Engineer: What are we binding, and with what? The target is a putative metal-dependent hydrolase from Bacteria, possibly one domain of it.

Target sequence: MPTMDERKQMIQKIKDLPVKLEAVLKGLNDQQLDTPYRHGGWTVRQVVHHLADSHMNAFLRFKFMVMEDFPKIKTYDQDTWATSTEYALPLEPSLTLLRGLHVRWAAMLESVSEHDWETRKADHPENGIVTMDRMLQIYSGHGEKHCGHIKGLRDTMNW

The binder is a 92-residue minibinder.

Starting design: VSEDIERQVRRMIEDVVARAMDQFAAADPPEEEEADVFLRLRGEAYDELRAQMLALLADAGVPPNLEFVQDGLEDLLDAMFRAQRRYRERRR

Folding the sequences together gives this model.
């Protein structure tokens, strides 16, 4: 099990994500935002809107785990969601959402007691029983992984 | 998902990346075409791994696990970006 200090470090990564995301996006124009980082894949614009959707879902997953007894996790098809009309929007609505969401998300996670970290669980339809520590491990890295993909595209294109 | 399946996926990722980088080296594109070739080979690698992972889960009698497949594909992308960087550093 991670220590409370290790949990705090992972929560800090969640707290810092919007700043890191905006740094890797700095200076990109619309043509660059509409460039996929692999042929047939998502554009940078789609990745940003995906982060908003994914982290809204993650916030609620944690909230249910803390506030309810053994909740069922609702999964979704991220590729289907990425076809939704709002994924064509400018970045700012999702960036604004992420800024507020990550403040609230970090505050909620910082308030979780050590007992709750050790005991709260959910039923994931694909993965079975999941712990709050496993969820924290996944989501503390998720945004940074996508920042890495955006940075990788910038490197690929020499931007 | 079992540790054996996870180990097989890691090996699949290594093999897919190696094949893609061999194809890049064989193509030896001029500088102004490098980015397009990377994007194409990255997309082909992505599709190849997805098919292999779905086949692996099916052969093992494991129900489809969308998040496990997505995690493997994200790991592939990370490995492809690292391989691109190493290739360029060696040639520069």
């Amino acid at each position: 099990m991670p220590t409370m200090d290790e949990r705090k470090q992972m929560i800090q990564k969640i707290k810092d994500l919007p700043v890191k995301l905006e740094a890797v996006l700095k200076g990109l124009n619309d043509q660059q935002l509409d460039t996929p980082y692999r042929h047939g894949g998502w554009t940078v614009r789609q990745v940003v809107h995906h982060l908003a959707d994914s982290h809204m879902n993650a916030f609620l997953r944690f909230k249910f785990m803390v506030m309810e007894d053994f909740p069922k996790i609702k999964t979704y098809d991220q590729d289907t969601w990425a076809t939704s009309t709002e994924y064509a929007l400018p970045l700012e609505p999702s960036l604004t959402l992420l800024r507020g969401l990550h403040v609230r998300w970090a505050a909620m996670l910082e308030s979780v007691s050590e007992h709750d970290w050790e005991t709260r669980k959910a039923d994931h339809p694909e993965n079975g029983i999941v712990t709050m520590d496993r969820m924290l491990q996944i989501y503390s890295g998720h945004g940074e992984k996508h920042c890495g993909h955006i940075k990788g595209l910038r490197d690929t294109m020499n931007w | 998902v079992s540790e054996d399946i996870e180990r097989q996926v890691r090996r699949m990722i290594e093999d897919v990346v190696a094949r893609a980088m061999d194809q890049f080296a064989a193509a030896d594109p001029p500088e102004e075409e490098e980015a397009d070739v990377f994007l194409r080979l990255r997309g082909e690698a992505y599709d190849e791994l997805r098919a292999q992972m779905l086949a692996l889960l099916a052969d093992a009698g494991v129900p489809p696990n969308l998040e496990f497949v997505q995690d493997g594909l994200e790991d592939l992308l990370d490995a492809m970006f690292r391989a691109q960087r190493r290739y360029r550093e060696r040639r520069r």

How does it sit?

Analyst: Two binder helices carry most of the modelled interface. On the first, Leu39 packs on the target's Tyr37 and shares a backbone hydrogen bond with the target's His39, while Arg42 and Tyr46 reach the target's Arg38. On the second, Glu67 forms a salt bridge with the target's Arg61, Glu74 and Asp75 pair with its Lys145, and Phe81 lies against its Tyr37, His149 and Gly152. Just before that helix, Asn65 holds the target's Glu126 and Asn127. Structures and binding effects alike come from a model, and nothing here has been tested in a laboratory.

Engineer: The first candidate has three changes: leucine 39 to serine, glutamine 70 to lysine and glutamate 74 to serine. Leu39 has the contacts you describe, Gln70 packs on the target's Gln78, and Glu74 touches the target's Lys145 and His149. What happens?

Analyst: Together they are predicted to strongly destabilize the complex, so the starting design remains the running best. The model finds no placement it trusts, leaving no new contacts to read. Serine 39 probably gives up greasy bulk beside Tyr37, but the three effects can't be separated.

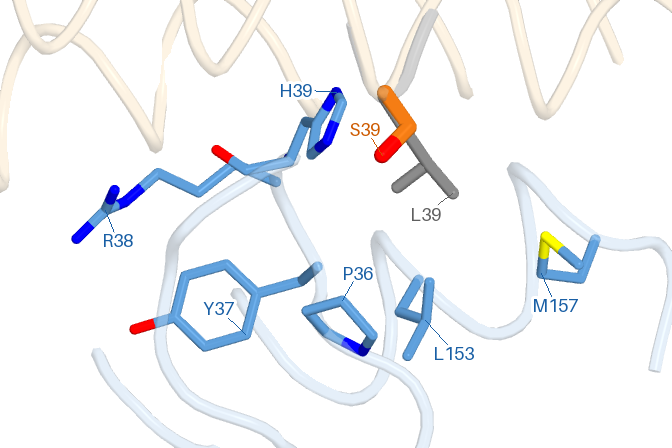
Leucine 39 to serine, laid onto the earlier design's pose, with the old side chain gray, the new one orange and the target's residues blue, including Tyr37, His39 and Leu153. These views use one predicted model apiece and draw its polar contacts as dashes; a bond that most other predictions lack is treated as absent in the text.

Engineer: Take glutamine 84 to asparagine alone. Gln84 hydrogen-bonds to the target's Thr156 and packs on it. Does a shorter amide do?

Analyst: Predicted affinity decreases sharply, and the running best is unchanged. The predicted pose is lost. Asparagine has the same chemistry on a shorter chain, so reach to Thr156 is the likely problem.

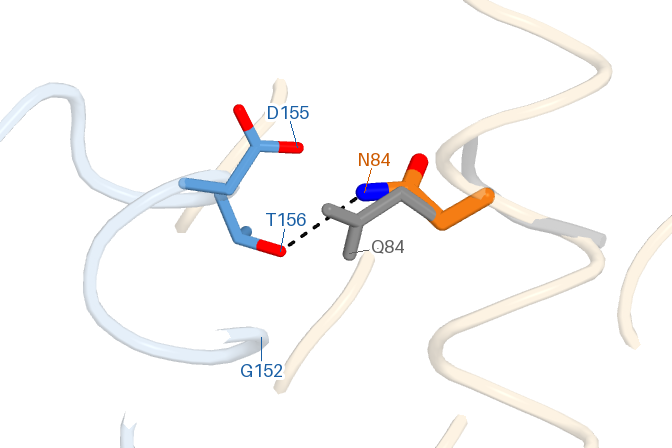
Glutamine 84 to asparagine, near the target's Gly152, Asp155 and Thr156.

Engineer: Now glutamine 70 to arginine, aspartate 78 to threonine and glutamine 84 to phenylalanine. Gln70 packs on the target's Gln78, Asp78 hydrogen-bonds to its His149, and Gln84 holds its Thr156.

Analyst: This candidate is predicted to diminish binding greatly, so it is set aside. No reliable pose emerges. Phenylalanine can't replace glutamine's side-chain hydrogen bond, which may contribute, though the blame can't be divided.

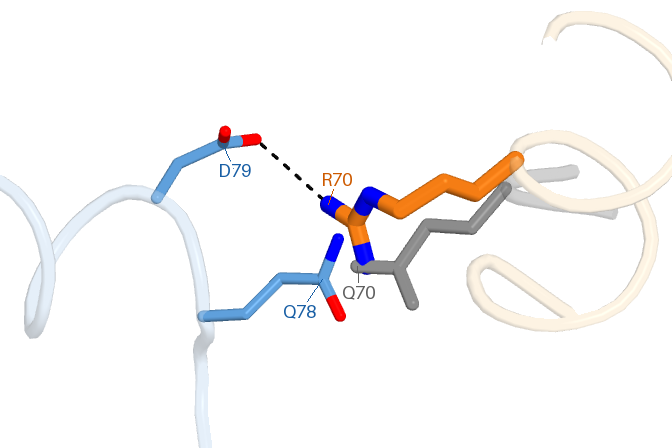
Glutamine 70 to arginine, near the target's Gln78 and Asp79.

Engineer: What about leucine 39 to isoleucine, phenylalanine 81 to leucine and arginine 88 to histidine? Leu39 and Phe81 both pack on the target's Tyr37. Arg88 hydrogen-bonds to the backbone of its Asp155 and Thr156.

Analyst: The trio is predicted to destabilize the complex severely, and the running best stands. The model again can't place the binder. Losing the aromatic ring at 81, beside Tyr37 and His149, is one plausible cause among three changes.

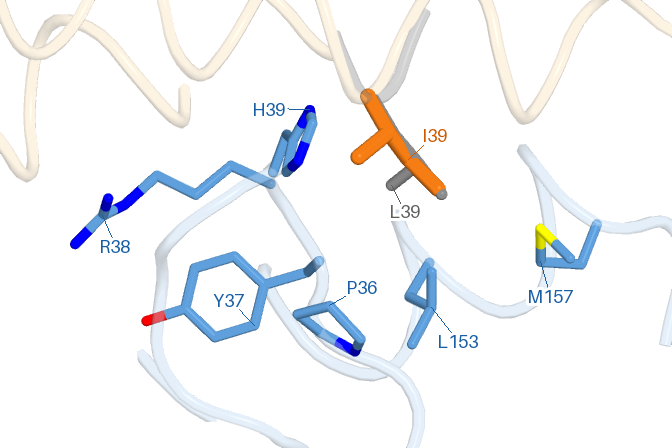
Leucine 39 to isoleucine, laid onto the earlier design's pose, near the target's Tyr37, His39 and Leu153.

Engineer: The next candidate takes leucine 39 to tyrosine, arginine 40 to methionine and glutamate 67 to glutamine. Leu39 packs on the target's Tyr37, Arg40 only brushes its His39, and Glu67 pairs with its Arg61 and hydrogen-bonds to its His124.

Analyst: Predicted affinity decreases by a wide margin, and nothing is carried forward. There is no dependable pose to inspect. Neutral glutamine can't form the salt bridge with Arg61, a likely cost, but the larger residue at 39 is also a suspect.

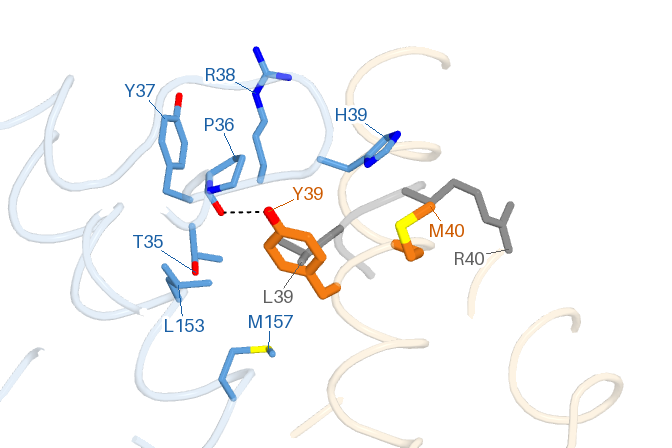
Leucine 39 to tyrosine and arginine 40 to methionine, near the target's Tyr37, Arg38 and His39.

Engineer: Consider glutamine 84 to leucine by itself, again at the contact with the target's Thr156.

Analyst: It is predicted to diminish binding heavily, so the running best holds. The pose is no longer confident. Leucine is similar in size but can't hydrogen-bond through its side chain, which suggests that this spot needs polarity as well as reach.

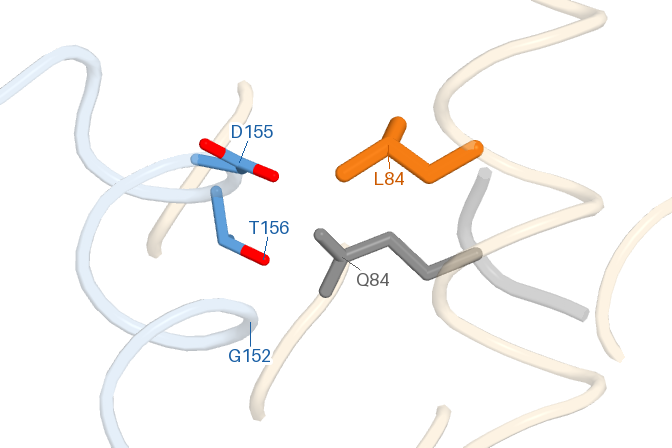
Glutamine 84 to leucine, near the target's Gly152, Asp155 and Thr156.

Engineer: Here tyrosine 46 goes to histidine and glutamate 74 to aspartate. Tyr46 hydrogen-bonds to the target's Arg38 and packs on it. Glu74 packs on the target's Lys145 and His149 and forms a salt bridge with Lys145.

Analyst: The pair is predicted to boost binding and becomes the running best. His46 keeps both contacts with Arg38. Asp74 still packs on Lys145 and His149 but loses the salt bridge, so the contacts don't explain the gain, nor show which change matters.

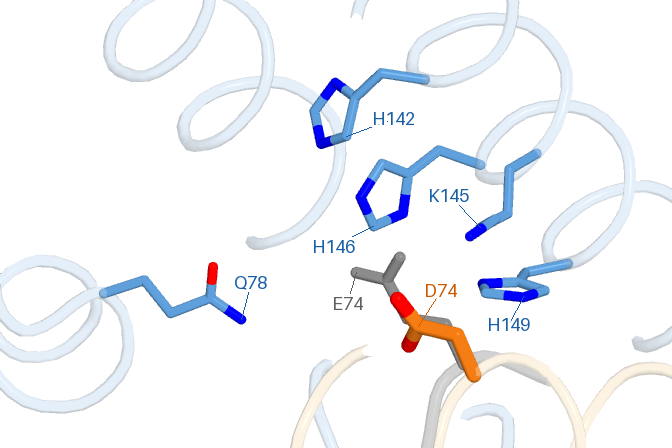
Glutamate 74 to aspartate, near the target's Lys145, His146 and His149.

Engineer: On that background, glutamate 67 goes to valine and glutamine 70 to serine. Glu67 now hydrogen-bonds to the target's His124 and Asn127, and Gln70 makes only slight contact with its Gln78.

Analyst: This one is predicted to destabilize the complex badly and is dropped. Val67 packs on the target's Ile138, while Ser70 makes no lasting contact. Valine can't replace glutamate's side-chain hydrogen bonds, the likelier loss of the two.

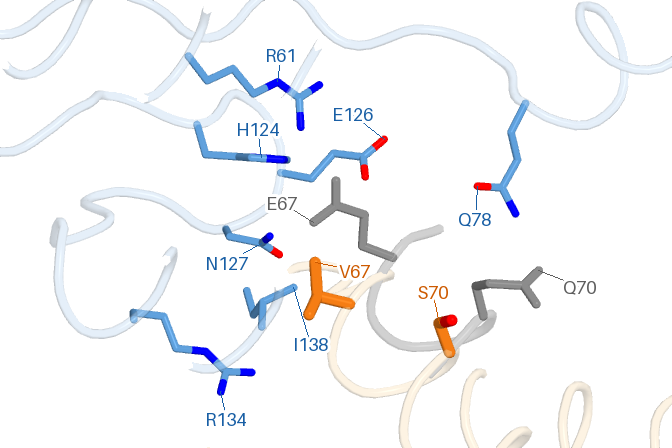
Glutamate 67 to valine and glutamine 70 to serine, near the target's Arg61, His124 and Ile138.

Engineer: Next, arginine 40 and arginine 42 both go to glutamate, and leucine 66 goes to isoleucine. Arg40 barely reaches the target's His39. Arg42 hydrogen-bonds to its Thr156 and to the backbone of its Tyr37. Leu66's backbone hydrogen-bonds to its Glu126.

Analyst: Predicted affinity decreases, though less drastically than in the failures so far, and the running best stays. Glu42 keeps only packing on Arg38, Glu40 touches nothing steadily, and Ile66 keeps its backbone bond. Binder Leu39 also loses its backbone bond with the target's His39, which may contribute.

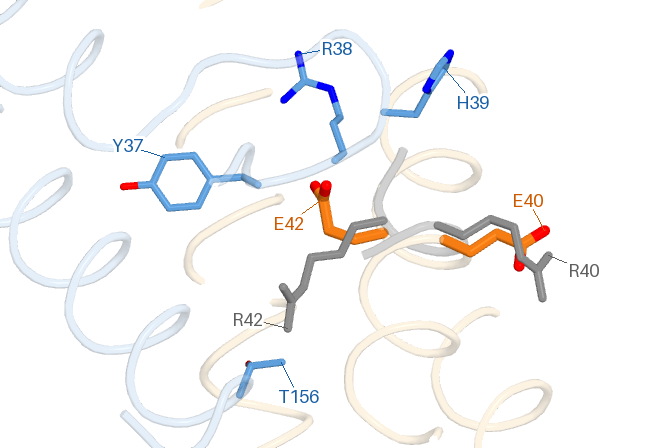
Arginine 42 and arginine 40 to glutamate, near the target's Tyr37, Arg38, His39 and Thr156.

Engineer: Another trio: arginine 42 to alanine, histidine 46 back to tyrosine and glycine 72 to arginine. Arg42 has those bonds to the target's Tyr37 and Thr156, His46 holds its Arg38, and Gly72 touches nothing steadily.

Analyst: Together they are predicted to stabilize the complex, giving a new running best. Ala42 merely grazes Arg38, and Tyr46 keeps its hydrogen bond and packing there. Arg72 sits near the target's Lys145, a like charge that shouldn't help. The contacts don't account for the improvement, and no single change can claim it.

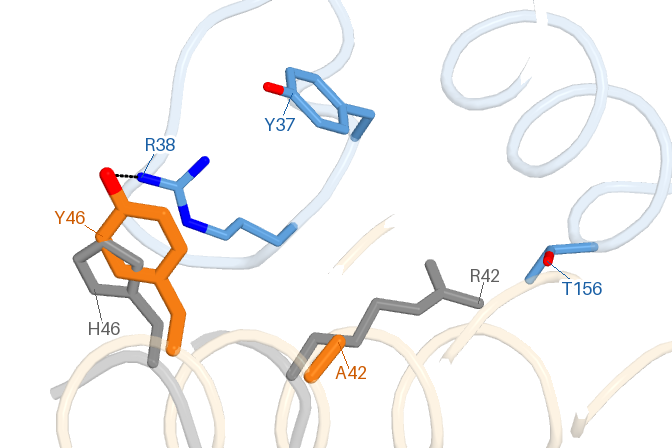
Arginine 42 to alanine and histidine 46 to tyrosine, near the target's Tyr37, Arg38 and Thr156.

Engineer: Now alanine 35 to tyrosine, glutamate 67 to valine and aspartate 74 to asparagine. Ala35 packs on the target's Thr156, Glu67 again pairs with its Arg61, and Asp74 packs on its His149 while its backbone hydrogen-bonds there.

Analyst: The candidate is predicted to diminish binding profoundly, so none of it is kept. No trustworthy pose survives. Uncharged valine can't pair with Arg61, one probable cost, but the bulk added at 35 can't be ruled out.

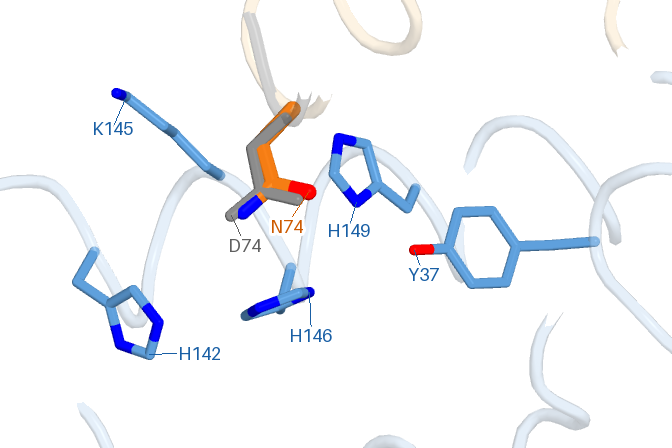
Aspartate 74 to asparagine, laid onto the earlier design's pose, near the target's Lys145, His146 and His149.

Engineer: Arginine 88 to histidine comes alone this time. Arg88 hydrogen-bonds to the target's Asn158 and to the backbone of its Asp155.

Analyst: Predicted affinity is essentially unchanged, and the running best is kept. His88 makes no steady contact, so Arg88's bonds at this edge seem to add little.

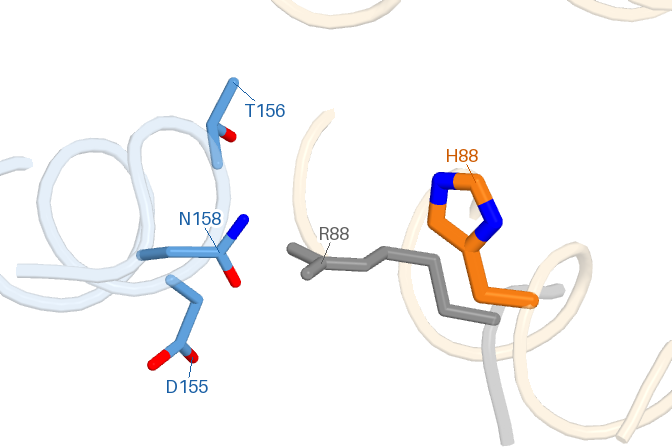
Arginine 88 to histidine, near the target's Asp155, Thr156 and Asn158.

Engineer: What follows from leucine 39 to lysine, tyrosine 46 to glutamate and asparagine 65 to histidine? Leu39 now packs on the target's Leu153 and Thr156, Tyr46 holds its Arg38, and Asn65 hydrogen-bonds to its Asn127 and to the backbone of its Glu126.

Analyst: A severe loss of binding is predicted, and the running best remains. The binder's placement becomes uncertain. Lysine probably suits the greasy contact with Leu153 poorly, but the other two changes may matter as much.

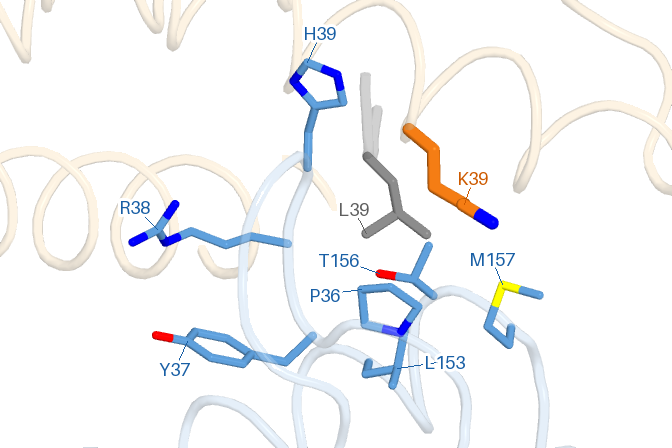
Leucine 39 to lysine, near the target's Arg38, Leu153 and Thr156.

Engineer: Try asparagine 65 to lysine, aspartate 71 to arginine and aspartate 75 to proline. Asn65 has the bonds just described, Asp71 lightly touches the target's Ile138 and Lys145, and Asp75 forms a salt bridge with that lysine.

Analyst: These are predicted to destabilize the complex drastically, so they go no further. The model offers no firm pose. Proline tends to disrupt helices and can't pair with Lys145, making it a reasonable suspect, though not an isolated one.

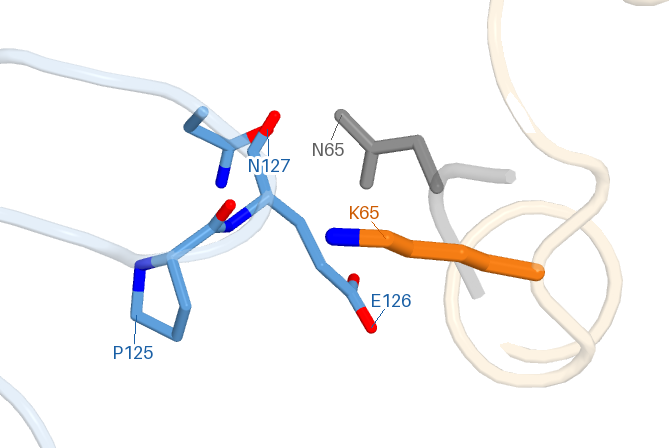
Asparagine 65 to lysine, laid onto the earlier design's pose, near the target's Pro125, Glu126 and Asn127.

Engineer: And glutamine 70 to tyrosine, aspartate 74 to leucine and glutamine 84 to histidine? Gln70 packs on the target's Gln78, Asp74 on its His149, and Gln84 holds its Thr156.

Analyst: Binding is predicted to stay about level, so the running best isn't replaced. Tyr70 adds a hydrogen bond to the target's Asp79, Leu74 packs on Lys145 and His149, and His84 keeps both contacts with Thr156. Retaining the old contacts probably explains the tolerance.

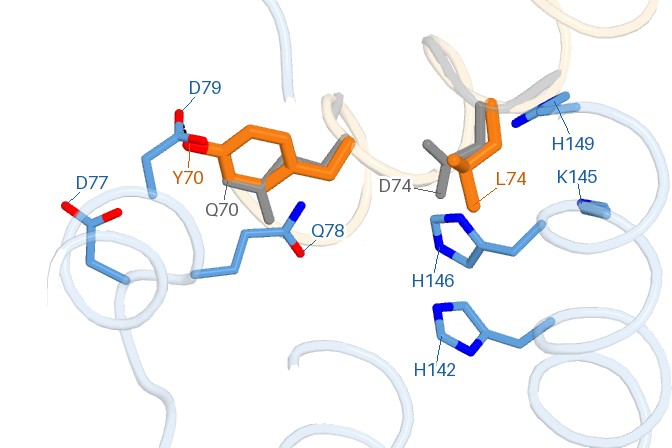
Aspartate 74 to leucine and glutamine 70 to tyrosine, near the target's Gln78, Asp79, Lys145 and His149.

Engineer: How about glutamine 70 to lysine with aspartate 75 to tyrosine? Gln70 packs on the target's Gln78, and Asp75 pairs with its Lys145.

Analyst: Predicted affinity decreases steeply, and the running best survives. Confidence in the pose collapses. Tyrosine lacks the negative charge that pairs with Lys145, a likely factor, with lysine 70 also in play.

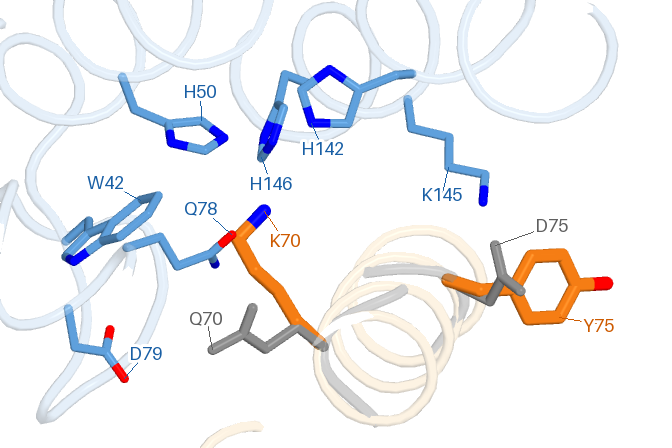
Glutamine 70 to lysine and aspartate 75 to tyrosine, laid onto the earlier design's pose, near the target's Gln78, Lys145 and His146.

Engineer: Leucine 77 to aspartate is a single change. Leu77 packs on the target's Tyr37, Arg38 and His149. Can an acid sit there?

Analyst: It is predicted to boost binding and becomes the running best. Asp77 keeps all three packing contacts, hydrogen-bonds to Tyr37 and forms a salt bridge with Arg38. Tyr46 loses its hydrogen bond to Arg38, but the new charge pairing probably outweighs that.

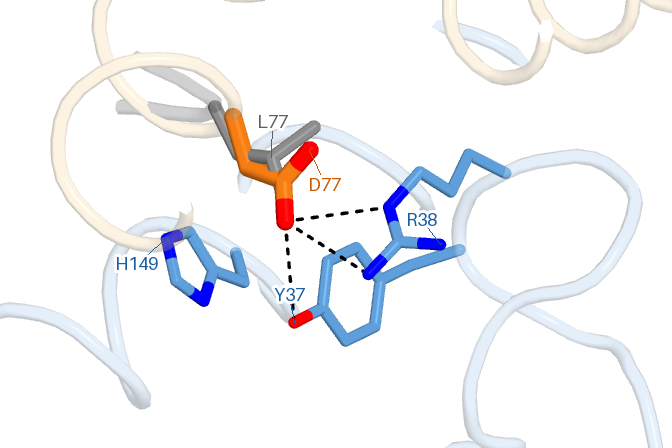
Leucine 77 to aspartate, near the target's Tyr37, Arg38 and His149.

Engineer: Which design is the overall best?

Analyst: This last one, with predicted affinity far above the start. It differs by alanine 42, arginine 72, aspartate 74 and aspartate 77.

Final design: VSEDIERQVRRMIEDVVARAMDQFAAADPPEEEEADVFLRLAGEAYDELRAQMLALLADAGVPPNLEFVQDRLDDLDDAMFRAQRRYRERRR

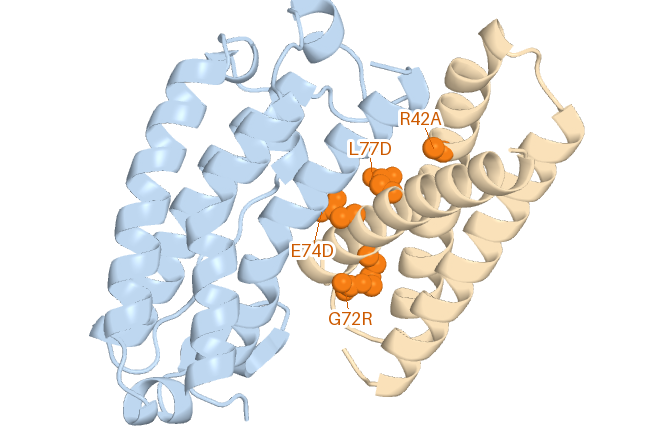
The whole final complex, with the target pale blue, the binder pale orange and the side chains that differ from the start as orange spheres.

Engineer: What does this target want from a binder?

Analyst: The clearest predictions come from single changes. Position 77 favors an acid facing the target's Arg38. Position 84 favors a polar side chain long enough to reach its Thr156: asparagine and leucine fail alone, while histidine is tolerated in company.

Other preferences are less certain because the changes came together. Leucine looks best at 39, against Tyr37 or Leu153; serine, isoleucine, tyrosine and lysine all appear in failures. Glutamate at 67 suits Arg61 and His124, aspartate at 75 suits Lys145, and asparagine at 65 suits Glu126 and Asn127. Phenylalanine at 81 is worth keeping, though its one replacement wasn't isolated.

Some positions look more forgiving. Arginine isn't essential at 42 or 88, and 74 accepts aspartate or, in company, leucine. Position 46 works as tyrosine or histidine. The predictions favor avoiding a short or greasy residue at 84, and they advise caution over lysine or arginine at 70, loss of the acids at 67 and 75, and proline within the helix.